The target is a DinB-like domain-containing protein from the Bacteroidota/Chlorobiota group. The site is a largely helical surface that mixes hydrophobic side chains with amides and acids, and the binder is a nanobody. All structures and outcomes here are computed predictions, untested by experiment.

Target sequence: MNQSSINIEARTVLIQLIDSINQLTYDEYTQKIGLLSNATIGEHTRHIIELFQQLLVGYESKNINYDKRKRDIHIQENVDFAIECIANVIQNLEKDNKTLYLTTLYNNQDIITITNYHRELMYNIEHCIHHQAIIKIAFLYFEKTNIDENFGVAKSTIEYREQGIQ

Starting nanobody, numbered sequentially: QVQLVESGGGLVQAGGSLRLSCAASGFTKNIDSMHWYRQAPGKEREWVAAIFLVVDLTHYADSVKGRFTISRDNAKNTVYLQMNSLKPEDTAVYYCNVRKWINPIEEEEYWGQGTQVTVSS

Backbone model:
């Protein structure tokens, strides 16, 4: 596994996210949807963005804590600001792989896991795809069909399909 | 040293067109995005359109979609707002805004002085 392959995948899923939300009106982005347990597309988008942001913020200090994300309402309410944030994440993806320390709060106990930048970037890609799959359900609700067929589909599933079609 | 200079405002009849320009200077690093905002009398400033330079994408407020087009000239570090089918509701001071991230979660904003657009019925 090399650095450019992971960065390409991260950019791909983030561009797919941009393309999906760029077509939404304010009402569509912020509407609570029952099938999403009354969440909005904006809330799922914010969650994706803020995990990437926490990785990038913690890179220099080597200390990552995804539970410290800001939960910035401006990201979840404004498509333009969401796109701004995603573009910034994309611009900052190219970093050397290095050891990081991940803190996770579990039952009021901090658990520290040794990890690295590439592993955390892979986690963020998988997390993004998870939320994209949920966002895809919202697109069906709005009867929107202009999304990539691979939106919200795991990379391993895409590769299996391409082998099966051949 | 950072300067944003808007131009192209004026008085126009409803249904007409105007083209606004924003020239950006004094930036030592790449600009991340350029935006237009507007503020009508007695109202809060509202976002109108953006061009996101990193991803080469444009986005528009619902109220201006199909009527306004944002574009840029990188050689002159200038952004434009082409405003067609203007309505009296478009009357406002239009501000150029440039954004530049200083770290993954903080950005700096730069504002121009504004240019008046008045749409008469």
């Amino acid at each position: 596994m090399n650095q450019s392959s992971i960065n390409i995948e991260a950019r791909t899923v983030l561009i797919q996210l941009i393309d999906s939300i760029n077509q939404l009106t304010y009402d569509e982005y912020t509407q609570k949807i029952g099938l999403l347990s009354n969440a909005t597309i904006g809330e799922h988008t914010r969650h994706i963005i803020e995990l990437f942001q926490q990785l990038l913020v913690g890179y220099e200090s080597k200390n990552i804590n995804y539970d410290k994300r800001k939960r910035d309402i401006h990201i979840q309410e404004n498509v333009d600001f969401a796109i701004e944030c995603i573009a910034n994440v994309i611009q900052n993806l190219e970093k050397d792989n290095k050891t990081l320390y991940l803190t996770t709060l579990y039952n009021n106990q901090d658990i520290i896991t040794i990890t690295n930048y590439h592993r955390e970037l892979m986690y963020n890609i998988e997390h993004c795809i998870h939320h994209q799959a949920i966002i895809k359900i919202a697109f069906l609700y709005f009867e929107k069909t202009n999304i990539d067929e691979n939106f919200g589909v795991a990379k391993s599933t895409i590769e299996y399909r391409e082998q099966g079609i051949q | 040293q950072v300067q944003l200079v808007e131009s192209g405002g004026g008085l126009v009849q409803a249904g007409g067109s105007l083209r606004l320009s924003c020239a950006a200077s004094g930036f030592t690093k790449n600009i991340d995005s350029m935006h237009w905002y507007r503020q009508a009398p007695g109202k809060e400033r509202e976002w109108v359109a953006a061009i996101f330079l990193v991803v080469d994408l444009t986005h528009y407020a619902d109220s201006v979609k199909g009527r306004f087009t944002i574009s840029r000239d990188n050689a002159k570090n200038t952004v434009y707002l082409q405003m067609n089918s203007l309505k009296p509701e478009d009357t406002a001071v239009y501000y150029c805004n440039v954004r530049k991230w200083i770290n993954p979660i903080e950005e700096e904003e730069y504002w121009g002085q504004g240019t008046q657009v008045t749409v008469s019925s």

At the start, the binder's CDR1 hydrogen-bonds to target E84 through S33 and H35. CDR2 covers target I15, I18, N22 and I83, while CDR3 reaches target Q53, L56, V57 and N88. Each step mutates the template, meaning the best design so far, and is compared with it.

## Step 1: L53I and E107Y

Together, L53I and E107Y are predicted to be helpful, and both enter the template. In CDR3, E107 sits near the like charge of target E84, whereas Y107 rests against target F81, as binder R99 and W101 now do too. Binder position 53 makes no stable contact either way. Trading repulsion for aromatic packing is a plausible explanation, although neither mutation is tested alone.

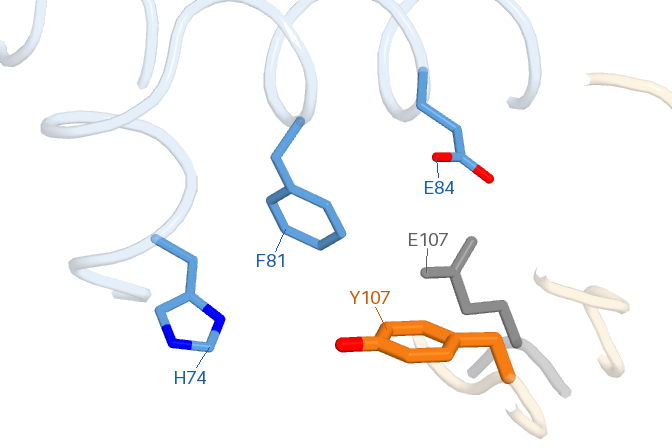
E107Y, with the old side chain in gray, the new one in orange, and target H74, F81 and E84 in blue. In every panel, a dashed line is a polar contact in that particular model; the description keeps to bonds found in a majority of the models.

## Step 2: S33D

S33D is predicted to be harmless, and the template stays. The serine's hydrogen bond to target E84 gives way to an acid beside an acid. That would normally be unfavorable, so the contacts do not explain the tolerance.

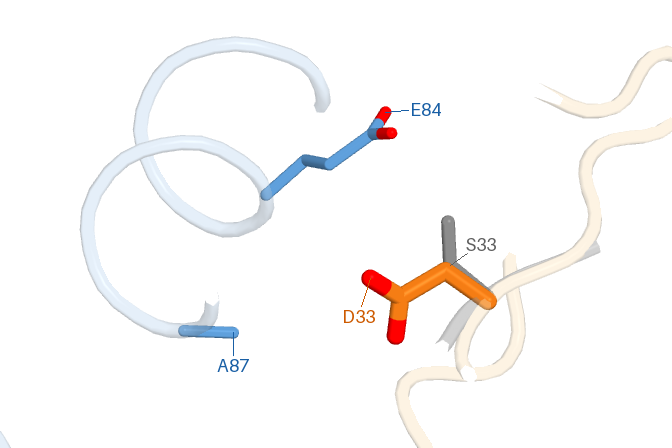
S33D beside target E84 and A87.

## Step 3: F52I and I105F

F52I with I105F ranks far lower. In CDR2, F52 spans target D80, I83 and E84, but the smaller isoleucine reaches only E84. In CDR3, F105 keeps the contacts with target Q53 and V57, although neighboring P104 loses target V57. Either reduced coverage or a disturbed CDR3 could be responsible.

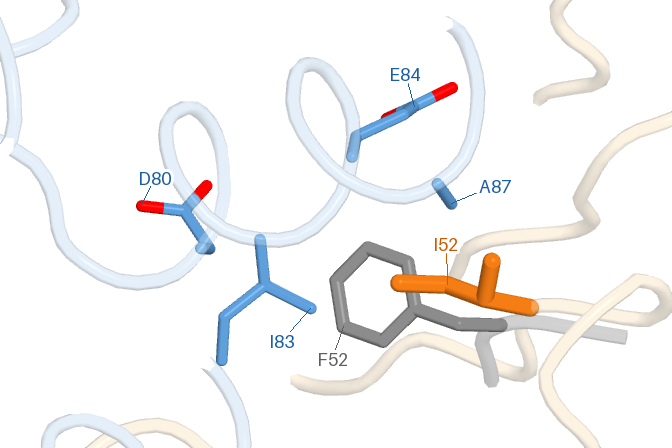
F52I with target D80, I83, E84 and A87.

## Step 4: S33A, F52Y and Y107L

The combination of S33A, F52Y and Y107L underperforms badly in silico. Alanine cannot hydrogen-bond to target E84, and binder W101 also loses its bond to E84 and its contact with target F81. Y52 bonds to the backbone of target D80, and L107 still meets F81. Poorer polar pairing around E84 may contribute, but no mutation is isolated.

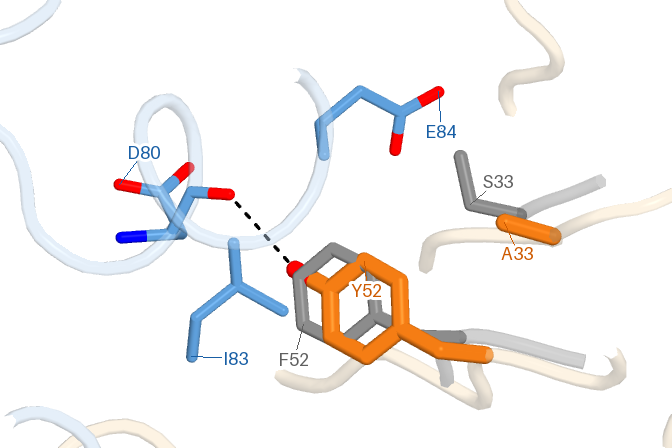
F52Y and S33A near target D80, I83 and E84.

## Step 5: R99D, I105V and Y107S

R99D, I105V and Y107S are together predicted to be very harmful. The variant cannot be placed reliably on the target, so its contacts are unknown. In the template, R99 forms a salt bridge with target E84, I105 touches target Q53 and V57, and Y107 covers target F81. Reversing the charge while shrinking the packing side chains probably undermines CDR3.

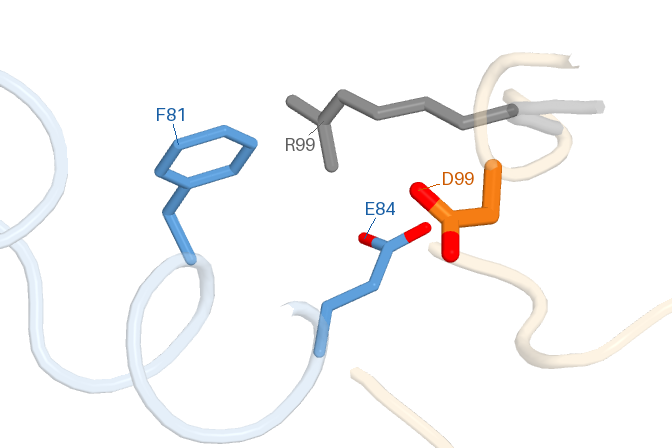
R99D, laid onto the template's pose, with target F81 and E84.

## Step 6: D32G

D32G ranks level with the template and is not retained. In CDR1, D32 only grazes target Q91 and glycine makes no lasting contact, so there appears to be little to lose.

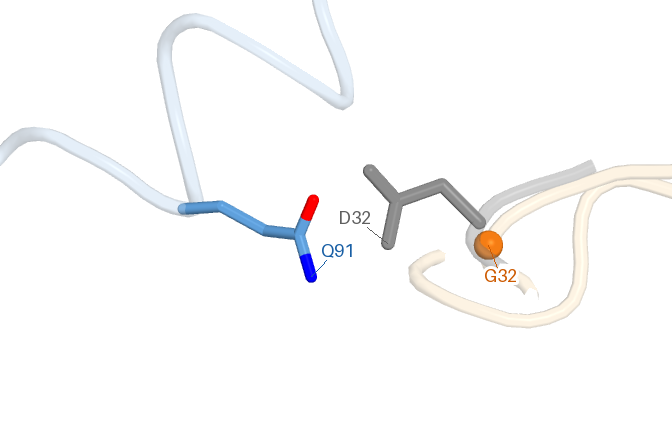
D32G near target Q91.

## Step 7: L57P

L57P ranks much lower. The CDR2 leucine lies against target N22 and I83, while proline meets target I18. Binder V55 also loses target I15, and framework D62 loses its bond to the backbone of target Y26. Proline restricts the backbone and lacks an amide hydrogen, so it may distort this segment.

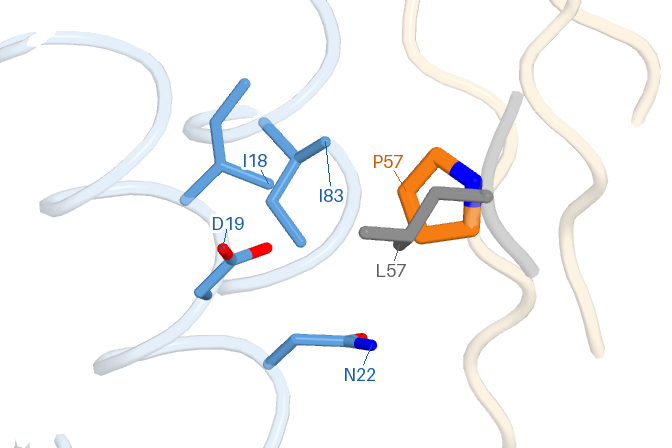
L57P among target I18, D19, N22 and I83.

## Step 8: L57V

L57V outperforms the template in silico and is carried forward. Valine also exchanges target N22 and I83 for I18, and the backbone of binder T58 regains its starting hydrogen bond to N22. Since proline reaches I18 too, that contact alone cannot explain the gain. Valine's preference for an extended backbone may position its neighbor better.

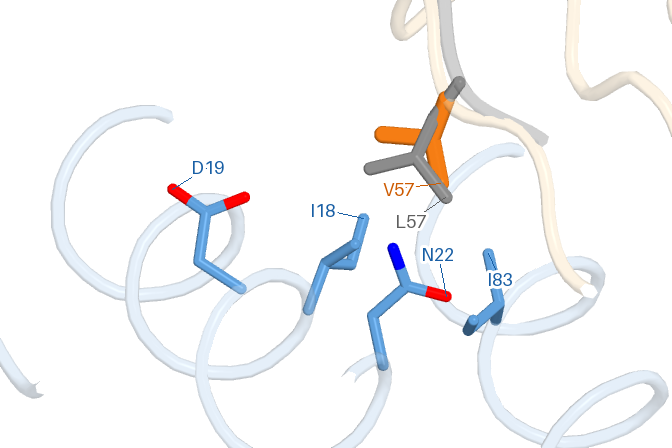
L57V among target I18, D19, N22 and I83.

## Step 9: D32N and N103S

D32N with N103S leaves the ranking about the same, and the template stands. Before and after, binder position 32 only brushes target Q91, and position 103 in CDR3 only brushes target N88, consistent with mild swaps at the rim.

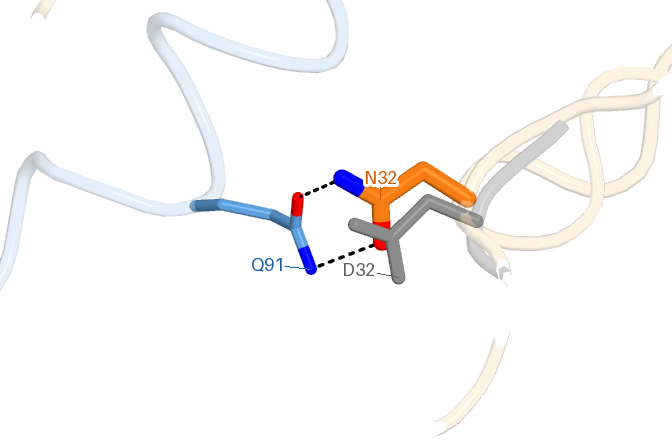
D32N near target Q91.

## Step 10: H35Y, V57F and R99N

H35Y, V57F and R99N together rank far lower. Y35 and N99 hydrogen-bond to target E84, but the salt bridge and the bond from binder S33 disappear. F57 lies on target N22 and I83 instead of I18, while binder T58 and H59 lose bonds to N22. Lost charge pairing and crowding in CDR2 are both possible causes.

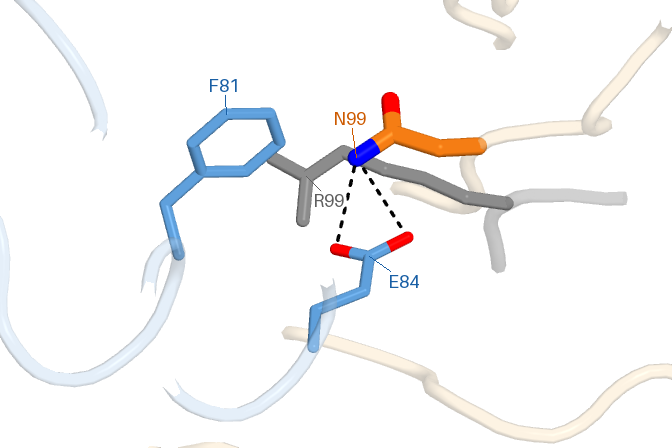
R99N with target F81 and E84.

## Step 11: D32N

On its own, D32N is predicted to be harmless, and the template is unchanged. The amide skims target N88 as well as Q91, apparently too lightly to matter.

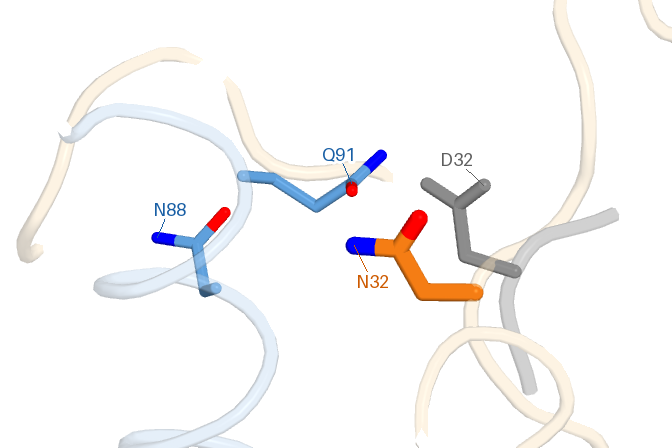
D32N with target N88 and Q91.

## Step 12: F52E and P104H

F52E with P104H strongly underperforms in silico. E52 gives up the ring's packing on target D80 and I83 and brings a negative charge close to target E84. H104 retains target L56 and V57 and adds N92, but its backbone bond moves from target N88 to Q53. An acid seems ill suited to the acidic patch, though losing proline's rigidity may also count.

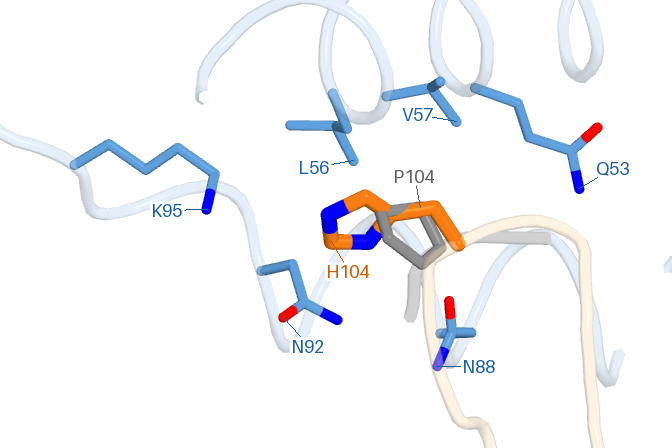
P104H with target Q53, L56, V57, N88 and N92.

## Step 13: F52Y and N103G

F52Y and N103G rank on a par with the template and are not kept. Tyrosine preserves the packing on target D80, I83 and E84 and adds a hydrogen bond to the D80 backbone. G103 bonds through its backbone to target N88, which N103 hardly touches. Keeping an aromatic ring may explain the tolerance, while the added bonds bring no evident gain.

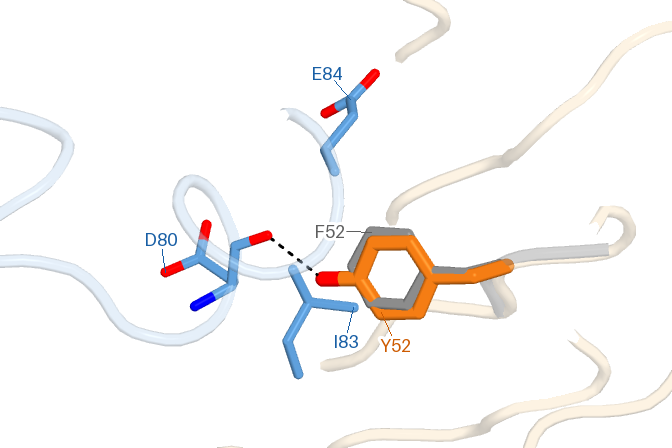
F52Y against target D80, I83 and E84.

## Step 14: N103S

N103S alone is predicted to be neutral, so the template stays. Serine, like asparagine, makes only glancing contact with target N88.

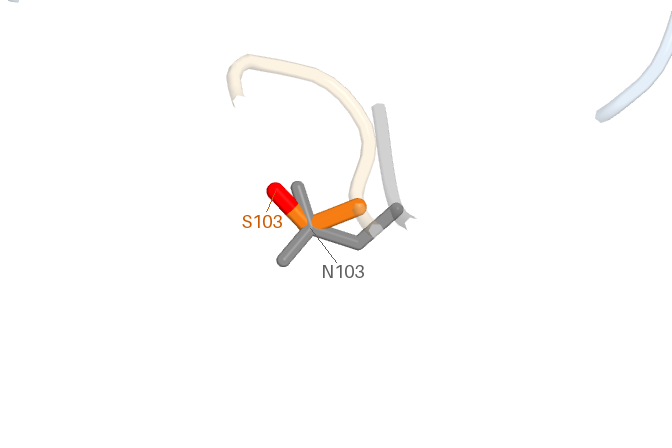
N103S, with no target residue close enough to be drawn.

## Step 15: T58G and Y107L

T58G with Y107L is predicted to be harmless but is not adopted. G58 keeps the bond to target N22, which uses only the binder's backbone. L107 meets target E84 instead of F81, while binder R99 loses its packing on E84 and W101 its bond to it.

Both F52Y and Y107L have now been tolerated in other settings, so the drop in step 4 may reflect S33A or that particular combination.

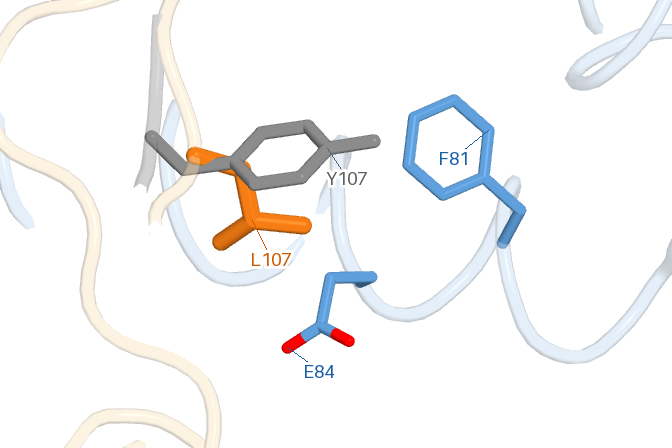
Y107L with target F81 and E84.

## Step 16: V54N and H59Y

V54N and H59Y together rank about the same, leaving the template in place. N54 replaces packing on target Q91 with a hydrogen bond. Y59 keeps the histidine's packing but bonds to the backbone of target L24 instead of to N22. Binder T58, D62 and P104 lose hydrogen bonds, so gains and losses may cancel.

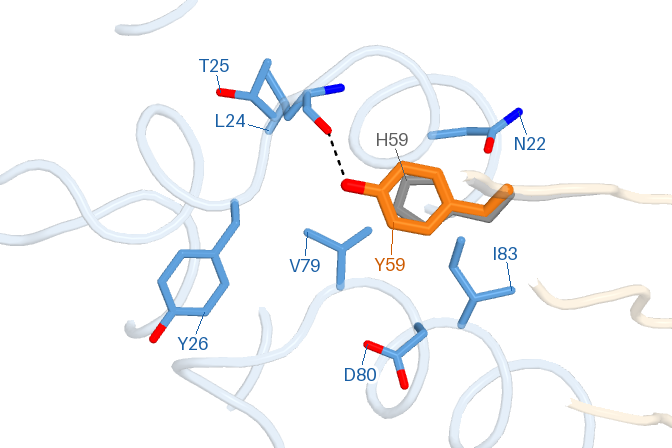
H59Y with target N22, L24, V79, D80 and I83.

## Step 17: D32N, K100V and N103S

The variant with D32N, K100V and N103S ranks higher and becomes the template. Marginal contacts turn into hydrogen bonds, from N32 to target Q91 and from the S103 backbone to target N88. Step 9 differs only in lacking K100V, so that mutation makes the difference in this background. Neither K100 nor V100 has a stable target contact, which suggests an indirect effect, perhaps on the shape of CDR3.

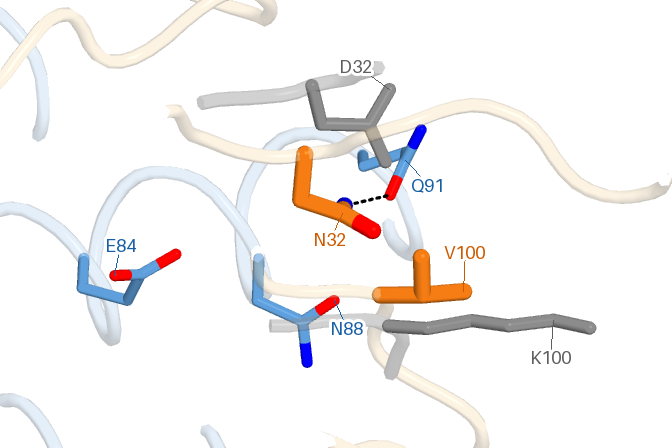
D32N and K100V with target E84, N88 and Q91.

## The resulting design

The best design carries D32N, L53I, L57V, K100V, N103S and E107Y. It ranks far higher than the start, and its interface is predicted with confidence.

Final sequence: QVQLVESGGGLVQAGGSLRLSCAASGFTKNINSMHWYRQAPGKEREWVAAIFIVVDVTHYADSVKGRFTISRDNAKNTVYLQMNSLKPEDTAVYYCNVRVWISPIEYEEYWGQGTQVTVSS

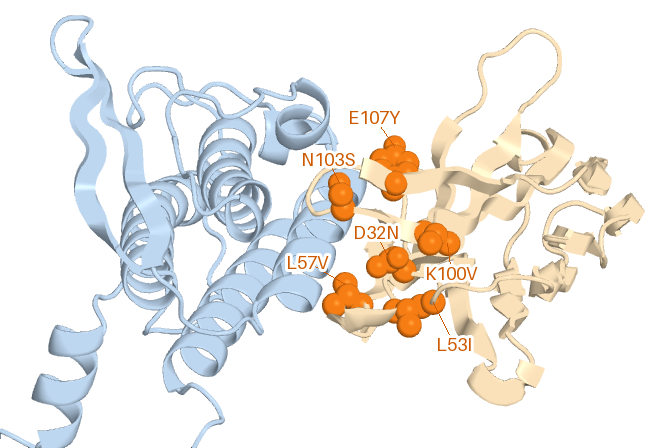
The final complex, with the target in pale blue, the binder in pale orange and the mutated side chains as orange spheres.

## What the target asks of a binder

The predictions favor surrounding target E84 with hydrogen-bond donors at binder S33, H35 and W101 and a positive charge at R99. Beside these, they favor an aromatic ring at binder position 52, over target D80 and I83, and an uncharged packing residue such as tyrosine at 107, near target F81.

On one flank, binder V55 and V57 cover target I18, while H59 and the backbone at 58 bond to target N22. On the other, binder P104 and I105 supply nonpolar packing around target V57. Binder positions 32 and 103 accept several small or polar residues, and N32 with S103 does best alongside valine at 100.

The predictions disfavor proline at binder position 57. They also argue against removing the ring at 52 or the positive charge at 99, although that evidence comes only from combined mutations.